Editing a nanobody against a VbhA family antitoxin

The target, a VbhA family antitoxin from Paenibacillus: MMGNHFEEMEKKRLEQNRKKQQDKETDAVRAVNNAKASLEIDGMKVSEETEAIMLKYAKGELTEQQVLELIKPKPGKTD

The starting nanobody: QVQLVESVGGLVQPGDSLRLSCAASGPGAFILSMAWFRQVPGKEREFVSHIKLNGDTDYADSVEGRFTISRDSAKRTVYLQMNTLAPEDTAAYYCAARALVFDPGGYRRIYDSWGQGTLVTVSS

The predicted pose of the binder on its target:
Amino acid sequence: MMGNHFEEMEKKRLEQNRKKQQDKETDAVRAVNNAKASLEIDGMKVSEETEAIMLKYAKGELTEQQVLELIKPKPGKTD
Amino acid sequence: QVQLVESVGGLVQPGDSLRLSCAASGPGAFILSMAWFRQVPGKEREFVSHIKLNGDTDYADSVEGRFTISRDSAKRTVYLQMNTLAPEDTAAYYCAARALVFDPGGYRRIYDSWGQGTLVTVSS
Repeated sequence: MMGNHFEEMEKKRLEQNRKKQQDKETDAVRAVNNAKASLEIDGMKVSEETEAIMLKYAKGELTEQQVLELIKPKPGKTD
Repeated sequence: QVQLVESVGGLVQPGDSLRLSCAASGPGAFILSMAWFRQVPGKEREFVSHIKLNGDTDYADSVEGRFTISRDSAKRTVYLQMNTLAPEDTAAYYCAARALVFDPGGYRRIYDSWGQGTLVTVSS
């Protein structure tokens, strides 16, 4: 009987944390999907590599500087 | 290309609050962050606040604790809540966005876009 109260508190805390993480991932996926869809309407292609970089950034796993380094124009090409 | 449209500013009294908004529109680009800058005529444009897509924020020392930046990612809109306004906050306020941009040749780059600015005047 005594343990049920603490177990209920822990379950609620774990569920709140899981929901927060799910909400963050849902927002990140939505942002990337919206951007990808808009680019594709304009005739641009978003590679799987670029999409992964976008997703990691939206989830907070990459810094802005890391994104800049990963997406720099390839040597010898112009804008 | 990202186009940025700031809300109308205003004339307010010292101690008042005002909320600015900036809506990003146009062809698809992946917005990495949005920011507010301000400029007093005859001076250089200065940083006010910055918000990343992940929610991280940053503020200039002169406004920290009084101004709050926020973002509605579903609408691609950033807000600046300005509380406890003082005459020294009088300036043209500019919205900026940093975005990942693609071109037809397969090149990818980061590009900064700016709004046209909106005037906030704090008088006594």

The site was a largely helical surface, with hydrophobic target residues such as Leu39, Met44, Met54, Leu68 and Ile71 alongside Tyr57 and the acidic Asp42 and Glu64. The nanobody met it with all three binding loops: CDR1 reached target Asp42 and Tyr57, CDR2 lay around Ala58, and CDR3 covered much of the hydrophobic surface. Numbering is sequential along each chain, with no antibody scheme applied. Every structure and binding outcome here was predicted by computer, and none was measured.

1. With p.Leu100Phe, computed binding went down relative to the start. Leu100, in CDR3, had rested against target Met54 and Ile71, and the variant could not be placed reliably. Phenylalanine is also hydrophobic, so its larger, rigid ring may have been the wrong shape for this spot. The start remained the running best.

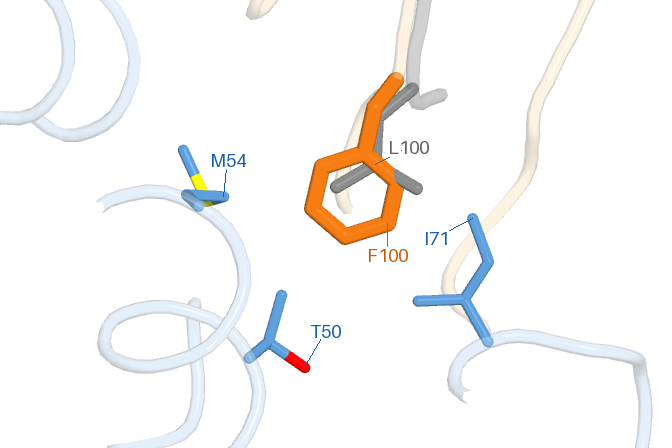
The p.Leu100Phe variant is laid onto the earlier pose, with the old side chain gray, the new one orange, and target Thr50, Met54 and Ile71 blue. Here and below, any dashes link polar atoms that lie close in one sampled model; the discussion ignores those that don't recur across predictions.

2. The predicted effect of p.Ala29Val/p.Arg109Asp was positive, and both edits were carried forward. In CDR1, Ala29 had grazed target Ala35 and Leu39, whereas valine grazed only Leu39. CDR3 position 109 brushed target Ile71 before and after its charge was reversed, and binder Phe30 lost its contact with target Val32. These contacts did not explain the gain, and neither edit could be credited alone.

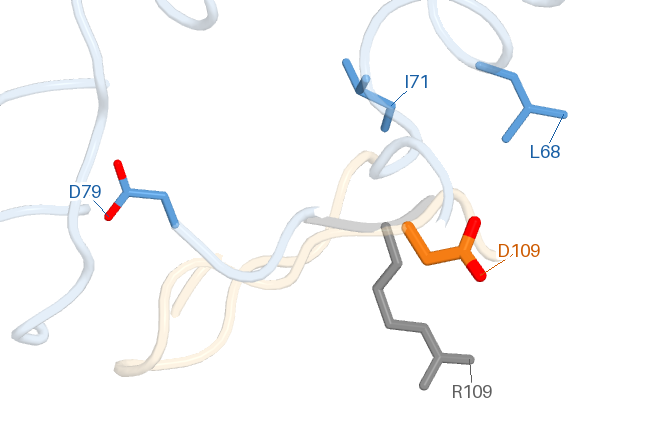
The p.Arg109Asp edit is shown with target Leu68, Ile71 and Asp79.

3. The design with p.Leu53Asp was expected to be a far weaker binder and was dropped. Leu53, in CDR2, had lain against target Tyr57 and Ala58, and no dependable pose emerged for the variant. Aspartate is costly to strip of water, which probably made it a poor partner for an aromatic ring and a methyl group.

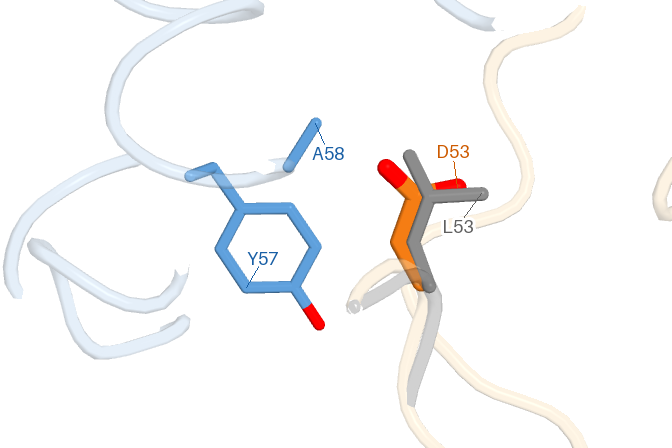
The p.Leu53Asp variant is laid onto the earlier pose beside target Tyr57 and Ala58.

4. After p.Ser33Phe/p.Phe102Ala, computed binding fell sharply, and neither edit was kept. Ser33 in CDR1 had hydrogen-bonded to target Glu64, while Phe102 in CDR3 had nestled against target Leu39, Met44 and Thr50. The new pose was uncertain. Losing either the hydroxyl or the broad ring at 102 could have been responsible.

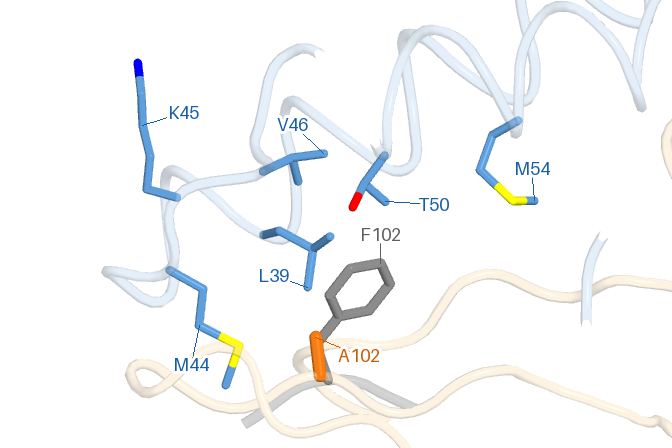
The p.Phe102Ala edit appears among target Leu39, Met44, Val46 and Thr50.

5. The p.Leu32Thr/p.Phe102Leu design was far inferior by the score and was discarded. Leu32 in CDR1 had touched target Tyr57 and Glu64, with a backbone hydrogen bond to Tyr57. The variant had no trustworthy placement. Both edits reduced nonpolar surface, a plausible cause, although the smaller side chain at binder position 102 could not be blamed separately.

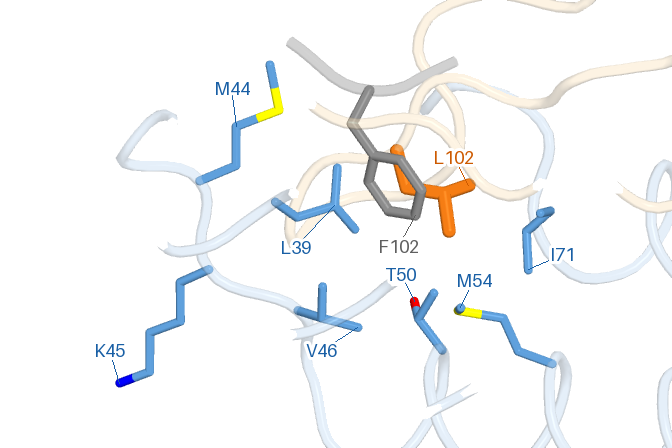
Target Leu39, Met44, Val46 and Thr50 are drawn around p.Phe102Leu.

6. For p.Leu100Thr/p.Asp103Glu, the predicted effect was strongly negative, leaving the running best unchanged. In CDR3, Leu100 had leaned on target Ile71, while Asp103 had only skimmed target Met44. The new contacts could not be established. Together with design 1, this suggested that leucine's size and shape suited position 100, though the second edit clouded the inference.

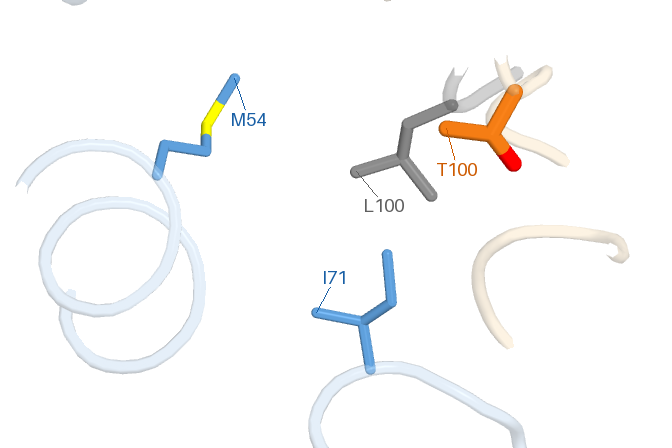
The p.Leu100Thr edit is shown beside target Met54 and Ile71.

7. With p.Ser33Lys/p.Asp103Phe, computed binding went far down, and the pair was rejected. A long, charged side chain replaced the small serine bonded to target Glu64, and a ring replaced the acid near target Met44. Lysine might seem a natural partner for glutamate, but no reliable pose supported such a pairing. Crowding was one possible cause.

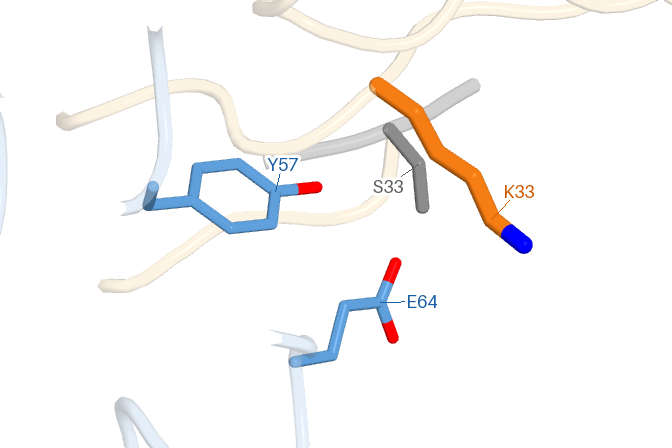
The p.Ser33Lys edit appears with target Tyr57 and Glu64.

8. The p.Arg108Lys design was expected to be a stronger binder and became the running best. Arg108 in CDR3 had hydrogen-bonded to target Thr50 and to the backbone of Ile71, against which it also lay. Lysine kept the positive charge on a smaller end group but made no lasting contact, so the contacts left this gain unexplained.

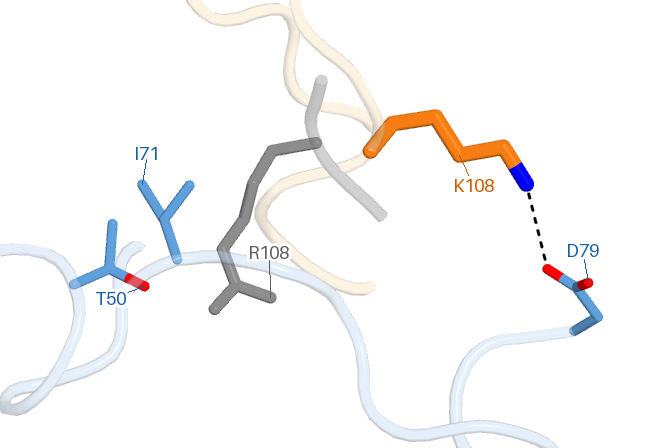
Target Thr50, Ile71 and Asp79 accompany p.Arg108Lys.

9. After p.Gly106Asp, computed binding was about the same, and the edit was not retained. Gly106 in CDR3 had scarcely reached target Lys45, whereas aspartate settled against it and hydrogen-bonded to target Ser47. The cost of taking water from a charge, or of losing glycine's flexibility, may have offset these additions.

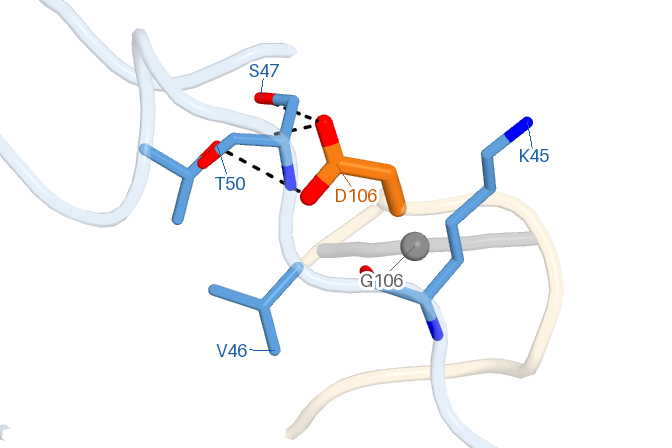
The p.Gly106Asp edit is shown with target Lys45, Val46 and Ser47.

10. The predicted effect of p.Gly28Arg/p.Asp103Asn was strongly negative, so both edits were dropped. In CDR1, arginine turned glycine's glancing contacts with target Leu39, Asp42 and Met44 into close ones, with a backbone hydrogen bond to Asp42. However, binder Pro104 lost its hold on target Met44, and Asn103 no longer brushed target Lys45. One loop may have gained contact at another's expense.

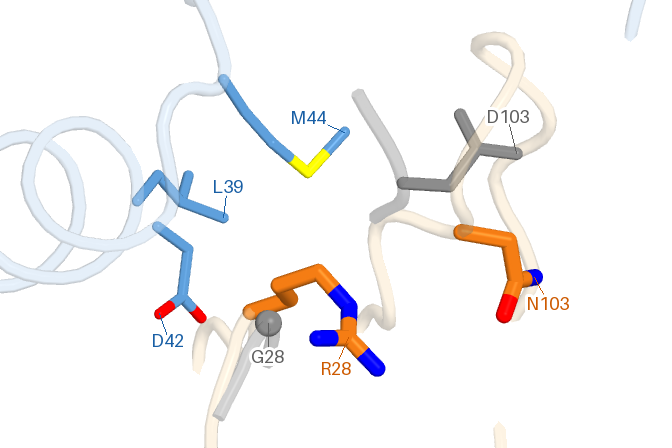
The p.Gly28Arg/p.Asp103Asn edits appear with target Leu39, Asp42 and Met44.

11. The p.Pro27Asn/p.Ile110Leu design was superior by the score and became the running best. Both positions kept their partners, CDR1 residue 27 against target Asp42 and CDR3 residue 110 against target Leu68, while binder Lys108 gained a hydrogen bond to target Thr50. A freer backbone or a differently branched side chain may have eased the fit, but the two were not separated.

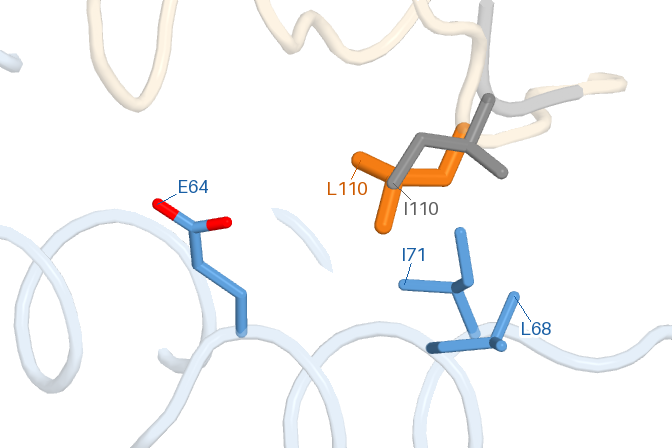
Target Glu64, Leu68 and Ile71 are drawn around p.Ile110Leu.

12. On its own, p.Gly28Arg sent computed binding steeply down and was not kept. Arginine preserved the backbone hydrogen bond to target Asp42 and pressed against target Met44, but the nanobody shifted. Binder Phe102, Pro104 and Lys108 lost their respective interactions with target Val46, Met44 and Thr50. As in design 10, the bulky arginine seemed to compete with CDR3 for Met44.

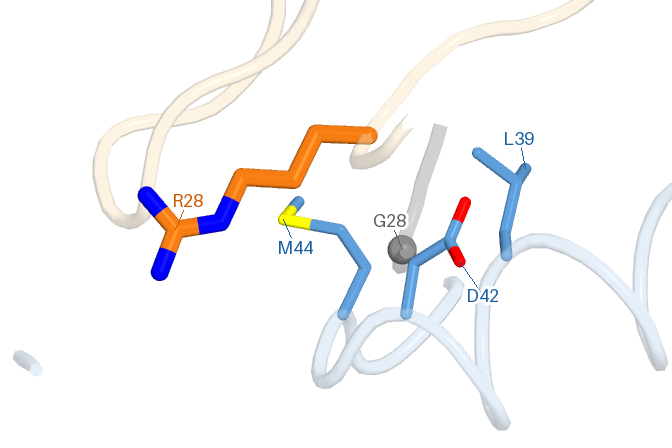
The p.Gly28Arg edit is shown beside target Leu39, Asp42 and Met44.

13. The design with p.Asn54Gly/p.Lys108Pro was expected to be a much weaker binder and was set aside. In CDR2, Asn54 had rested on target Gly60, whereas glycine only skimmed target Asp27 and Ala58. Binder Pro108 stayed against target Ile71 but lacked lysine's contacts with Thr50, and binder Phe102 lost target Val46. This design alone could not apportion the loss.

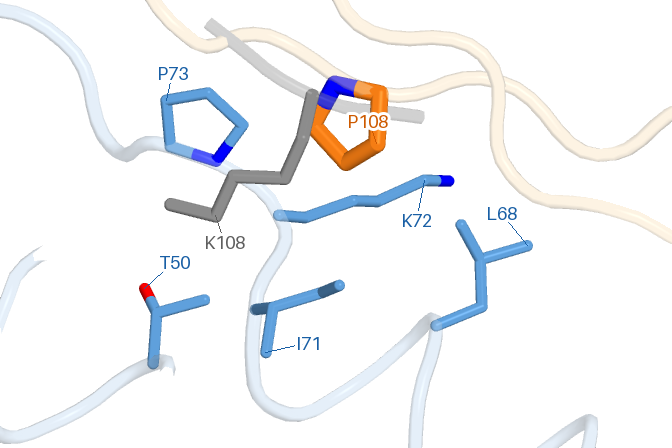
The p.Lys108Pro edit appears with target Thr50, Leu68 and Ile71.

14. For p.Ser33Arg/p.Gly106Trp, the predicted effect was negative, and the running best stood. The nanobody took a different pose: Arg33 formed a salt bridge with target Asp42 in place of serine's bond to Glu64, and Trp106 lay on target Asn34, where glycine had been near Lys45. One or both large side chains may have fitted the earlier arrangement poorly.

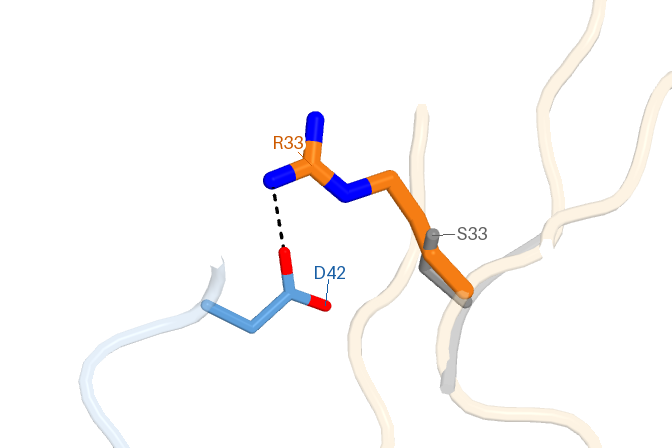
The p.Ser33Arg edit is shown with target Asp42, the old binder laid onto the new pose.

15. The single edit p.Asn54Gly was inferior by the score and was dropped. Asparagine's contact with target Gly60 gave way to a faint touch on Ala58, suggesting that this CDR2 side chain supplied useful surface. Glycine may also have loosened the loop.

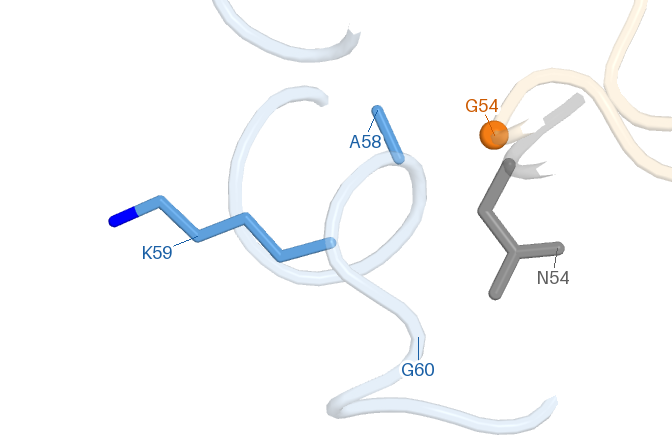
Target Ala58, Lys59 and Gly60 accompany p.Asn54Gly.

16. With p.Lys52Leu, computed binding dropped a long way, so lysine stayed. This CDR2 residue had hardly touched target Tyr57, but leucine met target Asp42 and Met44 in a shifted pose. Binder Gly28 lost its backbone bond to target Asp42, and Phe102 lost target Val46. The new hydrophobic group may have favored a placement that suited the other loops less well.

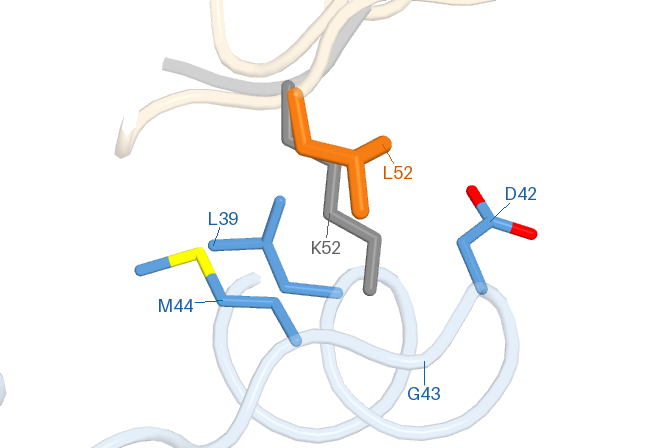
The p.Lys52Leu edit appears with target Leu39, Asp42 and Met44, the old binder laid onto the new pose.

17. Alone, p.Lys108Pro had a strongly negative predicted effect and was rejected. Contact with target Ile71 survived and binder Tyr107 gained target Lys74, but the hydrogen bond and contact with target Thr50 disappeared. Since lysine had been favored without them in design 8, proline's constraint on the CDR3 backbone probably contributed too. This edit could account for much of the loss in design 13.

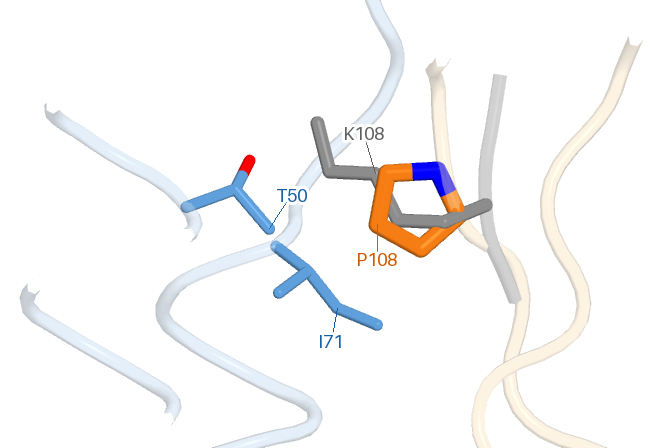
The p.Lys108Pro edit is shown beside target Thr50 and Ile71.

18. The p.Gly105Lys/p.Leu110Phe design was expected to be a weaker binder and was not kept. In CDR3, Lys105 lost glycine's faint contact with target Lys45, while Phe110 retained target Leu68 and added Val67. The wider contact did not explain the decline, which might have come from the ring's bulk or from losing a flexible glycine.

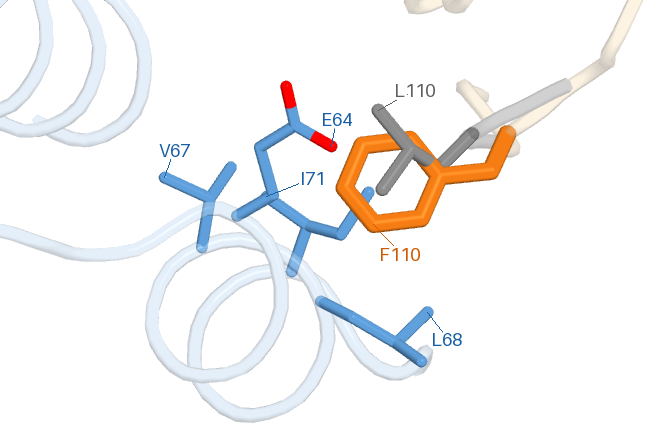
Target Glu64, Val67, Leu68 and Ile71 are drawn around p.Leu110Phe.

The overall best was design 11, carrying p.Pro27Asn/p.Ala29Val/p.Arg108Lys/p.Arg109Asp/p.Ile110Leu. It was expected to be a far stronger binder than the start, although its interface was predicted with only moderate confidence.

Its sequence: QVQLVESVGGLVQPGDSLRLSCAASGNGVFILSMAWFRQVPGKEREFVSHIKLNGDTDYADSVEGRFTISRDSAKRTVYLQMNTLAPEDTAAYYCAARALVFDPGGYKDLYDSWGQGTLVTVSS

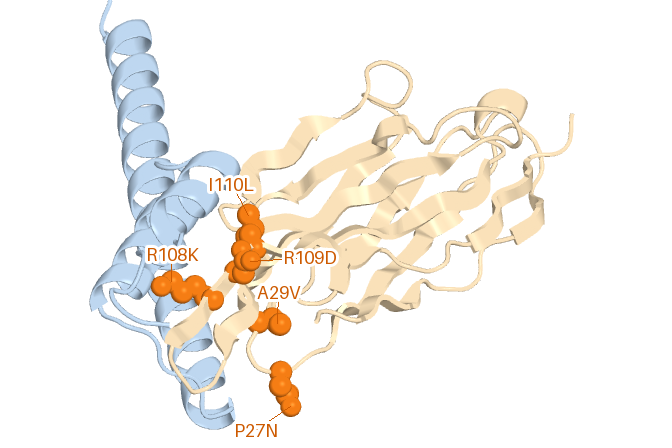
The whole final complex is shown with the target pale blue, the binder pale orange, and side chains that differ from the start as orange spheres.

Against this target, the predictions favored a hydrophobic CDR3 face: aromatic Phe102 on target Leu39, Met44, Val46 and Thr50, Pro104 on target Met44, and leucines at 100 and 110 on target Ile71 and Leu68. In CDR2, they favored nonpolar Leu53 against target Tyr57 and Ala58, and Asn54 against target Gly60. In CDR1, Phe30 covered target Ala35 and Met54, and Leu32 met target Tyr57.

Polar contacts completed the modelled interface: binder Asn27 and the Gly28 backbone with target Asp42, small Ser33 and positive Arg98 with target Glu64, and Lys108 with target Thr50. Binder positions 27, 32, 33, 102 and 110 were changed only in pairs, and 30, 98 and 104 never, so their needs were less certain. The predictions argued against an acid at 53, a ring at 100, arginine at 28, leucine at 52, glycine at 54 and proline at 108, and more generally against new contacts that came with a displaced pose.